# Designing an antibody against the bacterial flagellar protein FlbD

Target sequence: MIPVSPLKGRQVFLNADLIEAIESCPDTVLVLANGRRMVIVDSPEVVVHRIGEFRASVLAAVEANVKAAAPRLSLVDGTGE

Starting Fv, with heavy (HC) and light (LC) chains each numbered sequentially: VH: QVQLQQSGAELVRPGTSVKISCKASGYNFTYNSIGWVKQRPGHGLEWIGDIVPYNGKANYNEKFKGKATLTADTSSSTAYMQLSSLTSEDSAVYFCATKHDQKLYWGQGTTLTVSS VL: DIQMTQSSSSFSVSLGDRTTITCKASEDLDIFVAWFQQKPGNAPRLLISGTDNLQTGVPSRFSGSGSGKDYTLSITSLQTEDVATYYCQQYYRKHKTFGGGTKLEIK

Computed backbone of the complex, before any changes:
Amino acid sequence: MIPVSPLKGRQVFLNADLIEAIESCPDTVLVLANGRRMVIVDSPEVVVHRIGEFRASVLAAVEANVKAAAPRLSLVDGTGE
Amino acid sequence: QVQLQQSGAELVRPGTSVKISCKASGYNFTYNSIGWVKQRPGHGLEWIGDIVPYNGKANYNEKFKGKATLTADTSSSTAYMQLSSLTSEDSAVYFCATKHDQKLYWGQGTTLTVSS
Amino acid sequence: DIQMTQSSSSFSVSLGDRTTITCKASEDLDIFVAWFQQKPGNAPRLLISGTDNLQTGVPSRFSGSGSGKDYTLSITSLQTEDVATYYCQQYYRKHKTFGGGTKLEIK
């Protein structure tokens, strides 16, 4: 989820995976996967940055979970062949 | 400061091609669309198309498909519009534009004259 | 393509008067309408986007309104620097179109 500020209404958190394209000129327009268009006040570069930050945070969380996982006992302990 | 600097005036013959440049500075060129507008005397403004430099994806006015080709070079922060098979109908002033920080910026215009 | 029709190509108004410029669309445009001002020899200037969103540095005597297919640009207390041609634009779809323009003159 990333925050975006629509031209009309309050800030919303948008599923970044639903953004198909970002257009600008005269306004920033998000083209959503369902074909709907949303005019926002945020610049395209801000939106791209927020998407990048979100995806980086997901990768960092995955990496931390892998490192925190306890080693499993091997089958050599006689639980099965 | 945001600035769009267009290439200079062109005088060309019918049937040839021309490439007009729009060099951007003062903002992040890669993520902001560049729009192109044509203006003939007495015909008002016509939107030609726009391009997103990040992925090179362009949208065109149907009237200009086959006439105009939009490209962008992120390494030089320059957008280009090529006009092909030129006729006198292509004689006009051409503008590039971009939006940054909630303000629309324009190039100074490039005058194209197509004459025999 | 969506057609944008400005019914008047020009009109004359007195200094200090209120005037309106209208634009009619061939389809419902929601908020996706912009207004541009252009003086001879200059690039266009964006005045309003999103139907009624006044751009930074544009005098508050300019305003926009409309919905559906009918949109207006209003200028209150007309000034000499407002002599220009005014264009509406739709950006509802990926293909954008301008109206034919309305030239505003001082009586």

All structures here are computer models, and the effects on binding are predicted from them, not measured.

## Candidate 1: LC F32W

Problem: LC Phe32, in CDR-L1, rests against the target's Val29, Arg37 and Val39. How does the larger tryptophan fare?

Solution: It comes out far behind the starting design, our first template, in the prediction. No reliable binding pose emerges, perhaps because the double ring is too bulky for this patch.

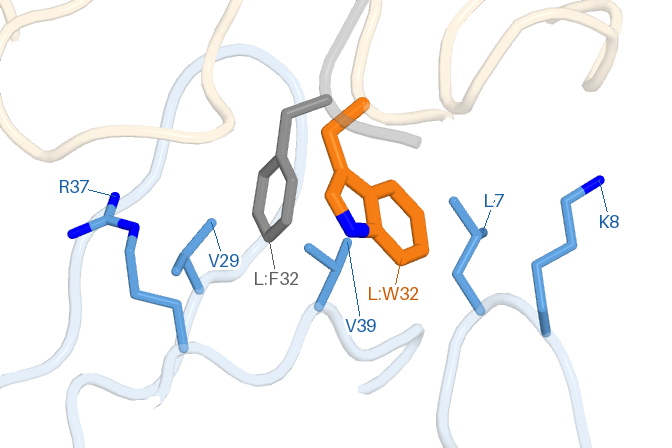
LC F32W near target Val29, Arg37 and Val39, with the old side chain gray, the new one orange and target residues blue. The close-ups each come from a single predicted structure, whose polar contacts are dashed; only those that persist from model to model count as bonds in the text.

## Candidate 2: LC F32Y

Problem: What if LC Phe32 keeps its ring against the same three residues but gains a hydroxyl?

Solution: Tyrosine is predicted to weaken binding. Its placement is uncertain, but a polar tip may be hard to accommodate beside two valines.

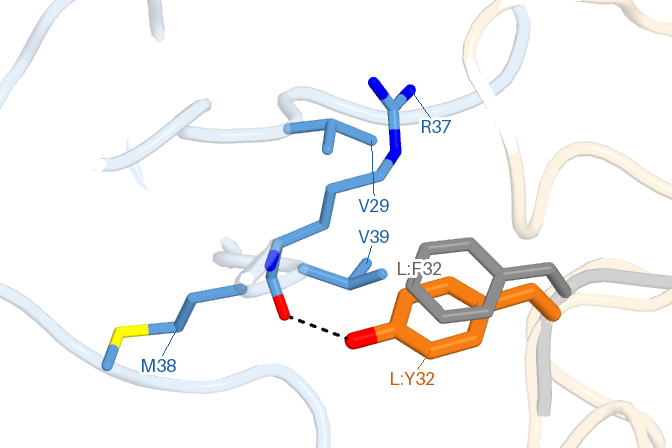
LC F32Y with target Val29, Arg37, Met38 and Val39.

## Candidate 3: LC I31F

Problem: Neighboring LC Ile31 touches the target's Lys8 and Val39. What does an aromatic ring do here?

Solution: This candidate comes out behind in the prediction, and the model cannot settle on a complex. A broad, flat ring may fit less well than compact isoleucine.

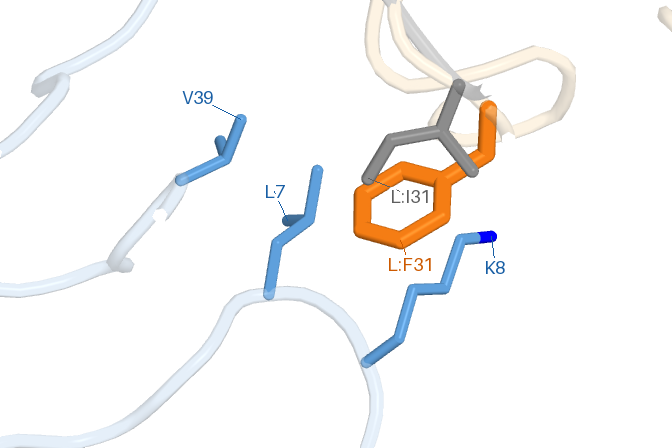
LC I31F with target Leu7, Lys8 and Val39.

## Candidate 4: HC N28R

Problem: HC Asn28, in CDR-H1, lies against Glu45 on a target helix. What follows from substituting arginine?

Solution: The substitution is predicted to strengthen binding, and this candidate becomes the template. Arg28 keeps the contact and adds a salt bridge to Glu45. Pairing opposite charges, which neutral asparagine cannot do, probably explains the gain.

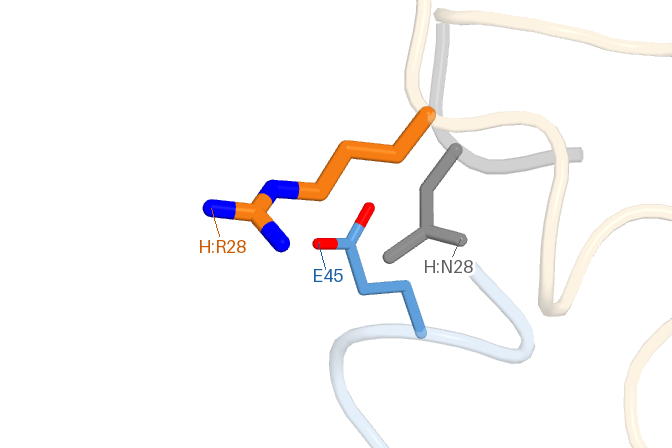
HC N28R with target Glu45.

## Candidate 5: LC S49F

Problem: Framework residue LC Ser49 hydrogen-bonds to Asp27 in a target loop. How does phenylalanine compare?

Solution: The swap is predicted to be harmless but no help, so the template stays. Phe49 loses the hydrogen bond and leans on the target's Leu7 and Asp27, while neighboring contacts with target Pro26 reshuffle. The extra packing may just offset the lost bond.

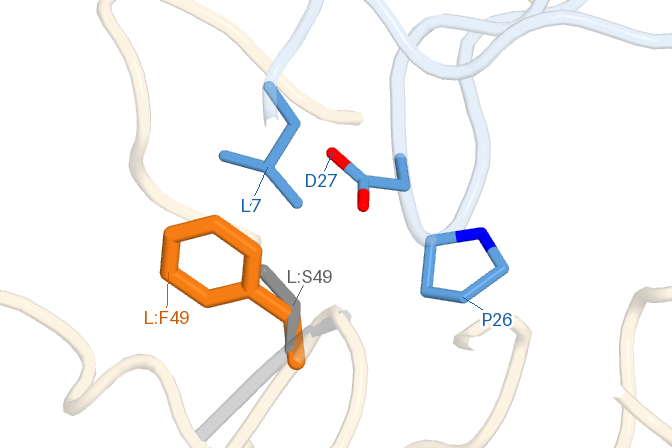
LC S49F with target Leu7, Pro26 and Asp27.

## Candidate 6: LC Y92T

Problem: LC Tyr92, in CDR-L3, hydrogen-bonds through its backbone to the target's Arg37. What happens with threonine?

Solution: Predicted binding weakens sharply, and no dependable pose is found. Threonine has the same backbone atoms, so the contact alone does not explain this. Its branched side chain might alter the loop's shape.

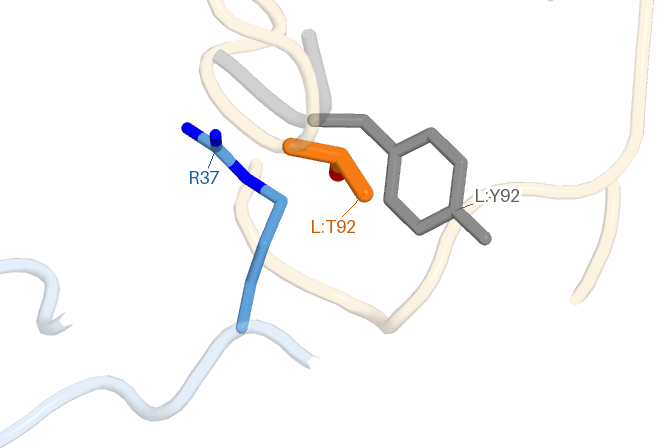
LC Y92T, laid onto the earlier design's pose, with target Arg37.

## Candidate 7: LC R93K

Problem: LC Arg93, also in CDR-L3, only grazes the target's Arg37. Does lysine behave differently?

Solution: The two come out level in the prediction, and the template is unchanged. Lys93 is just as marginal a contact and carries the same charge, which likely accounts for the tie.

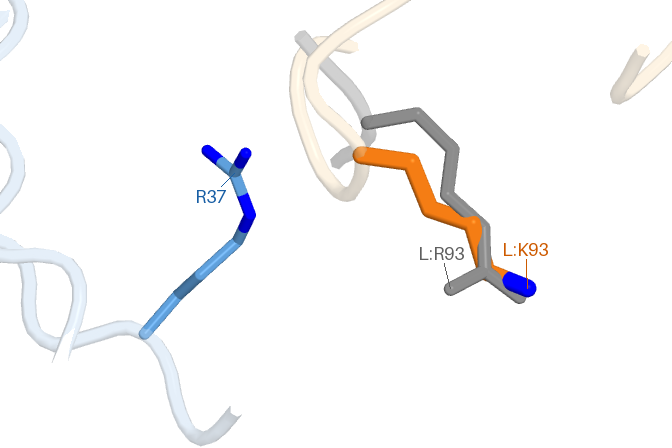
LC R93K with target Arg37.

## Candidate 8: LC F32Q

Problem: LC Phe32 covers the target's Val29, Arg37 and Val39. How does flexible, polar glutamine do in its place?

Solution: It is predicted to be very harmful and yields no trustworthy pose. Together with tryptophan and tyrosine, it suggests that this patch prefers a nonpolar ring of phenylalanine's size.

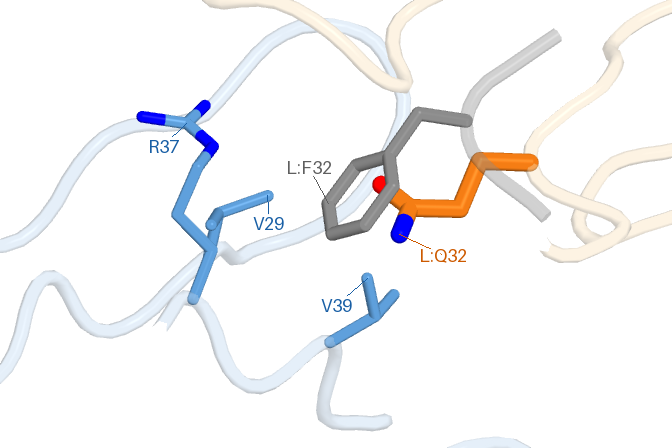
LC F32Q with target Val29, Arg37 and Val39.

## Candidate 9: HC L104I

Problem: HC Leu104, in CDR-H3, sits against the target's Cys25. What is the effect of its isomer, isoleucine?

Solution: The candidate falls behind in the prediction. Ile104 reaches both Cys25 and Pro26, while HC Tyr31 loses touch with target Pro44. Branching nearer the backbone may shift how the heavy chain sits, so an added local contact need not be a net gain.

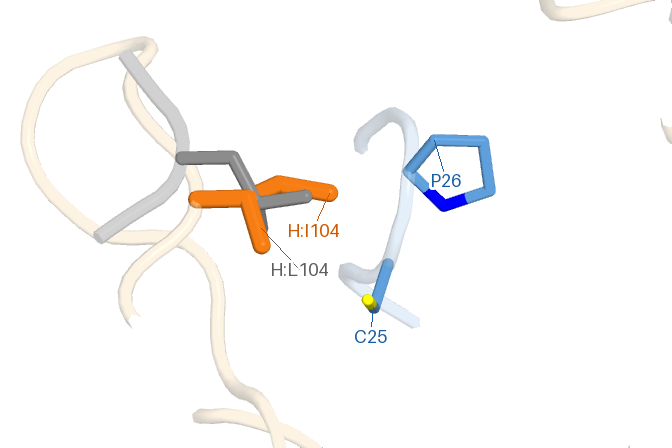
HC L104I with target Cys25 and Pro26.

## Candidate 10: LC R93N

Problem: LC Arg93 lies just within reach of the target's Arg37. What happens with the shorter, uncharged asparagine?

Solution: This candidate comes out ahead in the prediction and is the new template. Asn93 makes no lasting contact with the target, and HC Lys99 stops packing against target Pro26, so added contacts are not the explanation. Removing a positive charge near Arg37 may relieve repulsion, which would also explain why lysine makes no difference.

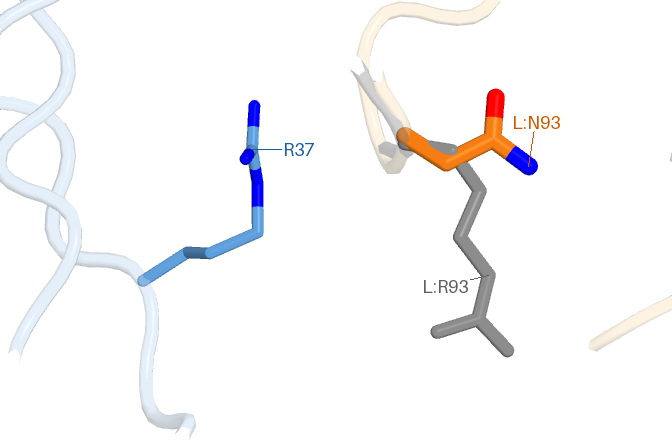
LC R93N with target Arg37.

## Candidate 11: LC K96F

Problem: LC Lys96, in CDR-L3, forms a salt bridge with the target's Glu23 and a hydrogen bond to the backbone of Cys25. What does phenylalanine do there?

Solution: A large loss of binding is predicted, with no convincing pose. The ring can supply neither interaction and probably leaves both polar groups without a partner.

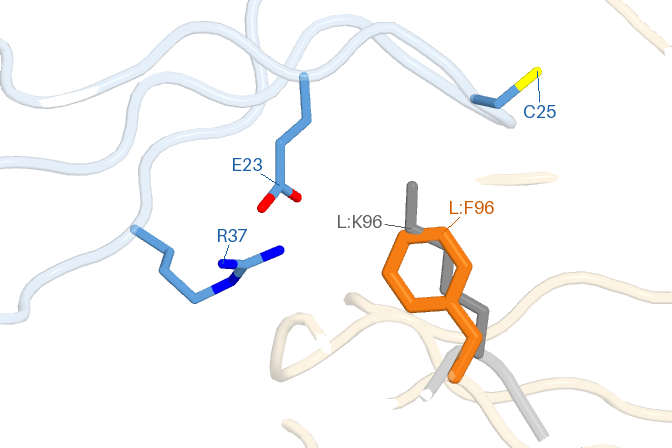
LC K96F with target Glu23, Cys25 and Arg37.

## Candidate 12: LC Y91H

Problem: LC Tyr91, in CDR-L3, contacts the target's Pro26, Asp27 and Val29. It also hydrogen-bonds to Asp27 and, through its backbone, to Arg37. How does histidine compare?

Solution: Histidine comes out far behind in the prediction, and the complex cannot be placed reliably. The smaller ring probably cannot both cover the nonpolar surface and reach Asp27.

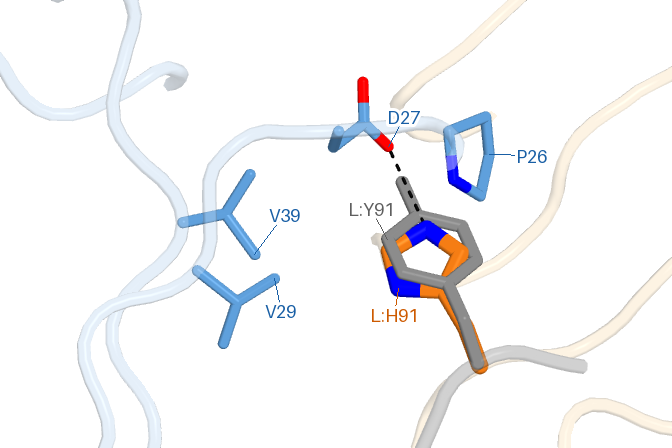
LC Y91H with target Pro26, Asp27, Val29 and Val39.

## Candidate 13: LC S49N

Problem: LC Ser49 still supplies a hydrogen bond to the target's Asp27. What changes with asparagine?

Solution: The substitution is predicted to be helpful and joins the template. Asn49 keeps the bond and also packs against Asp27, as HC Lys99 now does. Target Pro26 gains contact with HC Trp47 and HC Leu104, but loses LC Leu46 and its backbone hydrogen bond with HC Lys99. Asparagine may succeed by combining serine's bonding with some of the packing phenylalanine offers.

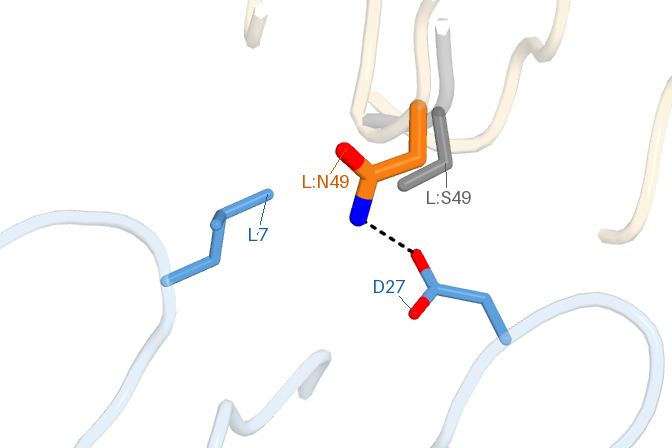
LC S49N with target Leu7 and Asp27.

## Candidate 14: LC D52E

Problem: LC Asp52, in CDR-L2, forms a salt bridge with the target's Lys8. Does the longer glutamate change anything?

Solution: Predicted binding is about the same, so the template keeps aspartate. Glu52 makes the same salt bridge, and the flexible lysine presumably accommodates either length.

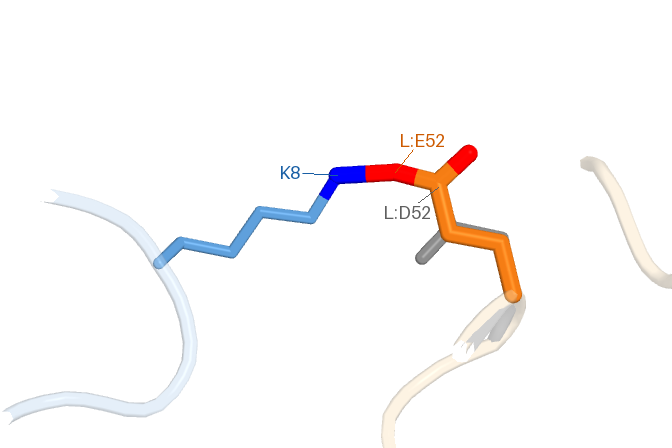
LC D52E with target Lys8.

## Candidate 15: LC Q89Y

Problem: LC Gln89, in CDR-L3, just brushes the target's Pro26. What results from putting tyrosine there?

Solution: Tyrosine is predicted to weaken binding greatly. It presses against Pro26, and HC Lys99 regains its packing and hydrogen bond there. However, HC Trp47 loses the target's Cys25 and Pro26, and HC Leu104 loses Pro26. The bulky ring seems to displace this loop from its seat against the heavy chain.

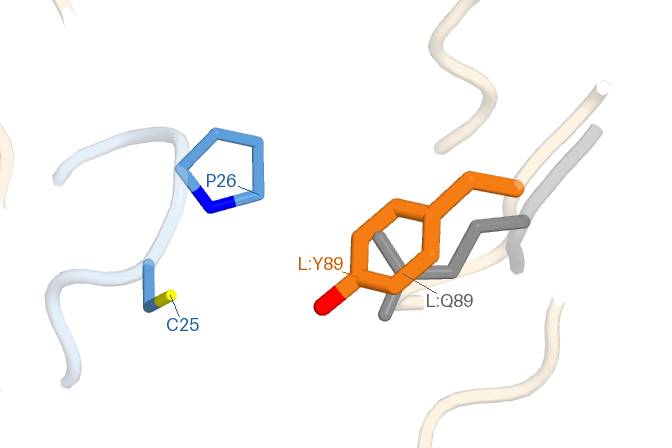
LC Q89Y with target Cys25 and Pro26.

## What the predictions favor against FlbD

The best design is candidate 13, carrying HC N28R and LC S49N/R93N. It comes out far ahead of the start in the prediction, with moderate confidence in its modelled interface.

Final sequence: VH: QVQLQQSGAELVRPGTSVKISCKASGYRFTYNSIGWVKQRPGHGLEWIGDIVPYNGKANYNEKFKGKATLTADTSSSTAYMQLSSLTSEDSAVYFCATKHDQKLYWGQGTTLTVSS VL: DIQMTQSSSSFSVSLGDRTTITCKASEDLDIFVAWFQQKPGNAPRLLINGTDNLQTGVPSRFSGSGSGKDYTLSITSLQTEDVATYYCQQYYNKHKTFGGGTKLEIK

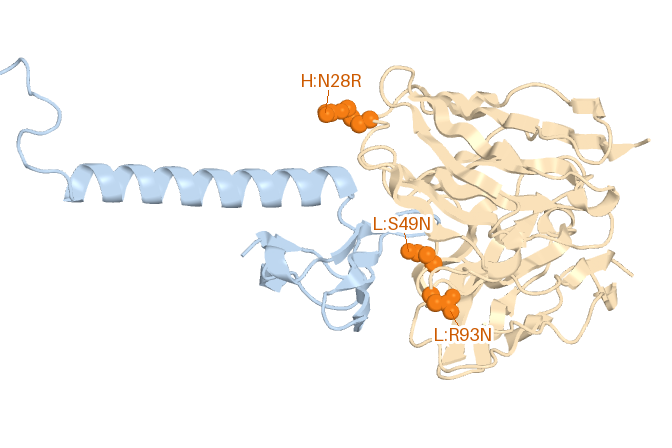
The final complex, with the target pale blue, the binder pale orange and the side chains that differ from the start as orange spheres.

The predictions favor a close fit around the target's Cys25–Asp27 loop, with tyrosine at LC 91, leucine at HC 104 and a modestly sized hydrogen-bond donor, asparagine, at LC 49. The adjoining Val29 and Val39 patch suits phenylalanine at LC 32 and isoleucine at LC 31. Tyrosine is also preferred to threonine at LC 92.

Around this core, they favor complementary charges: HC Arg28 for target Glu45, LC Lys96 for Glu23, and either acidic residue at LC 52 for Lys8. HC Lys99 pairs with Asp27, HC Ser33 bonds to Ser24 and HC Tyr31 lies on the target helix, though these three binder positions are untested.

The changes to avoid, according to the predictions, are a positive charge at LC 93 beside target Arg37, extra bulk at LC 31, 32 or 89, polar groups at LC 32, and loss of the polar contacts made by LC Tyr91 and LC Lys96.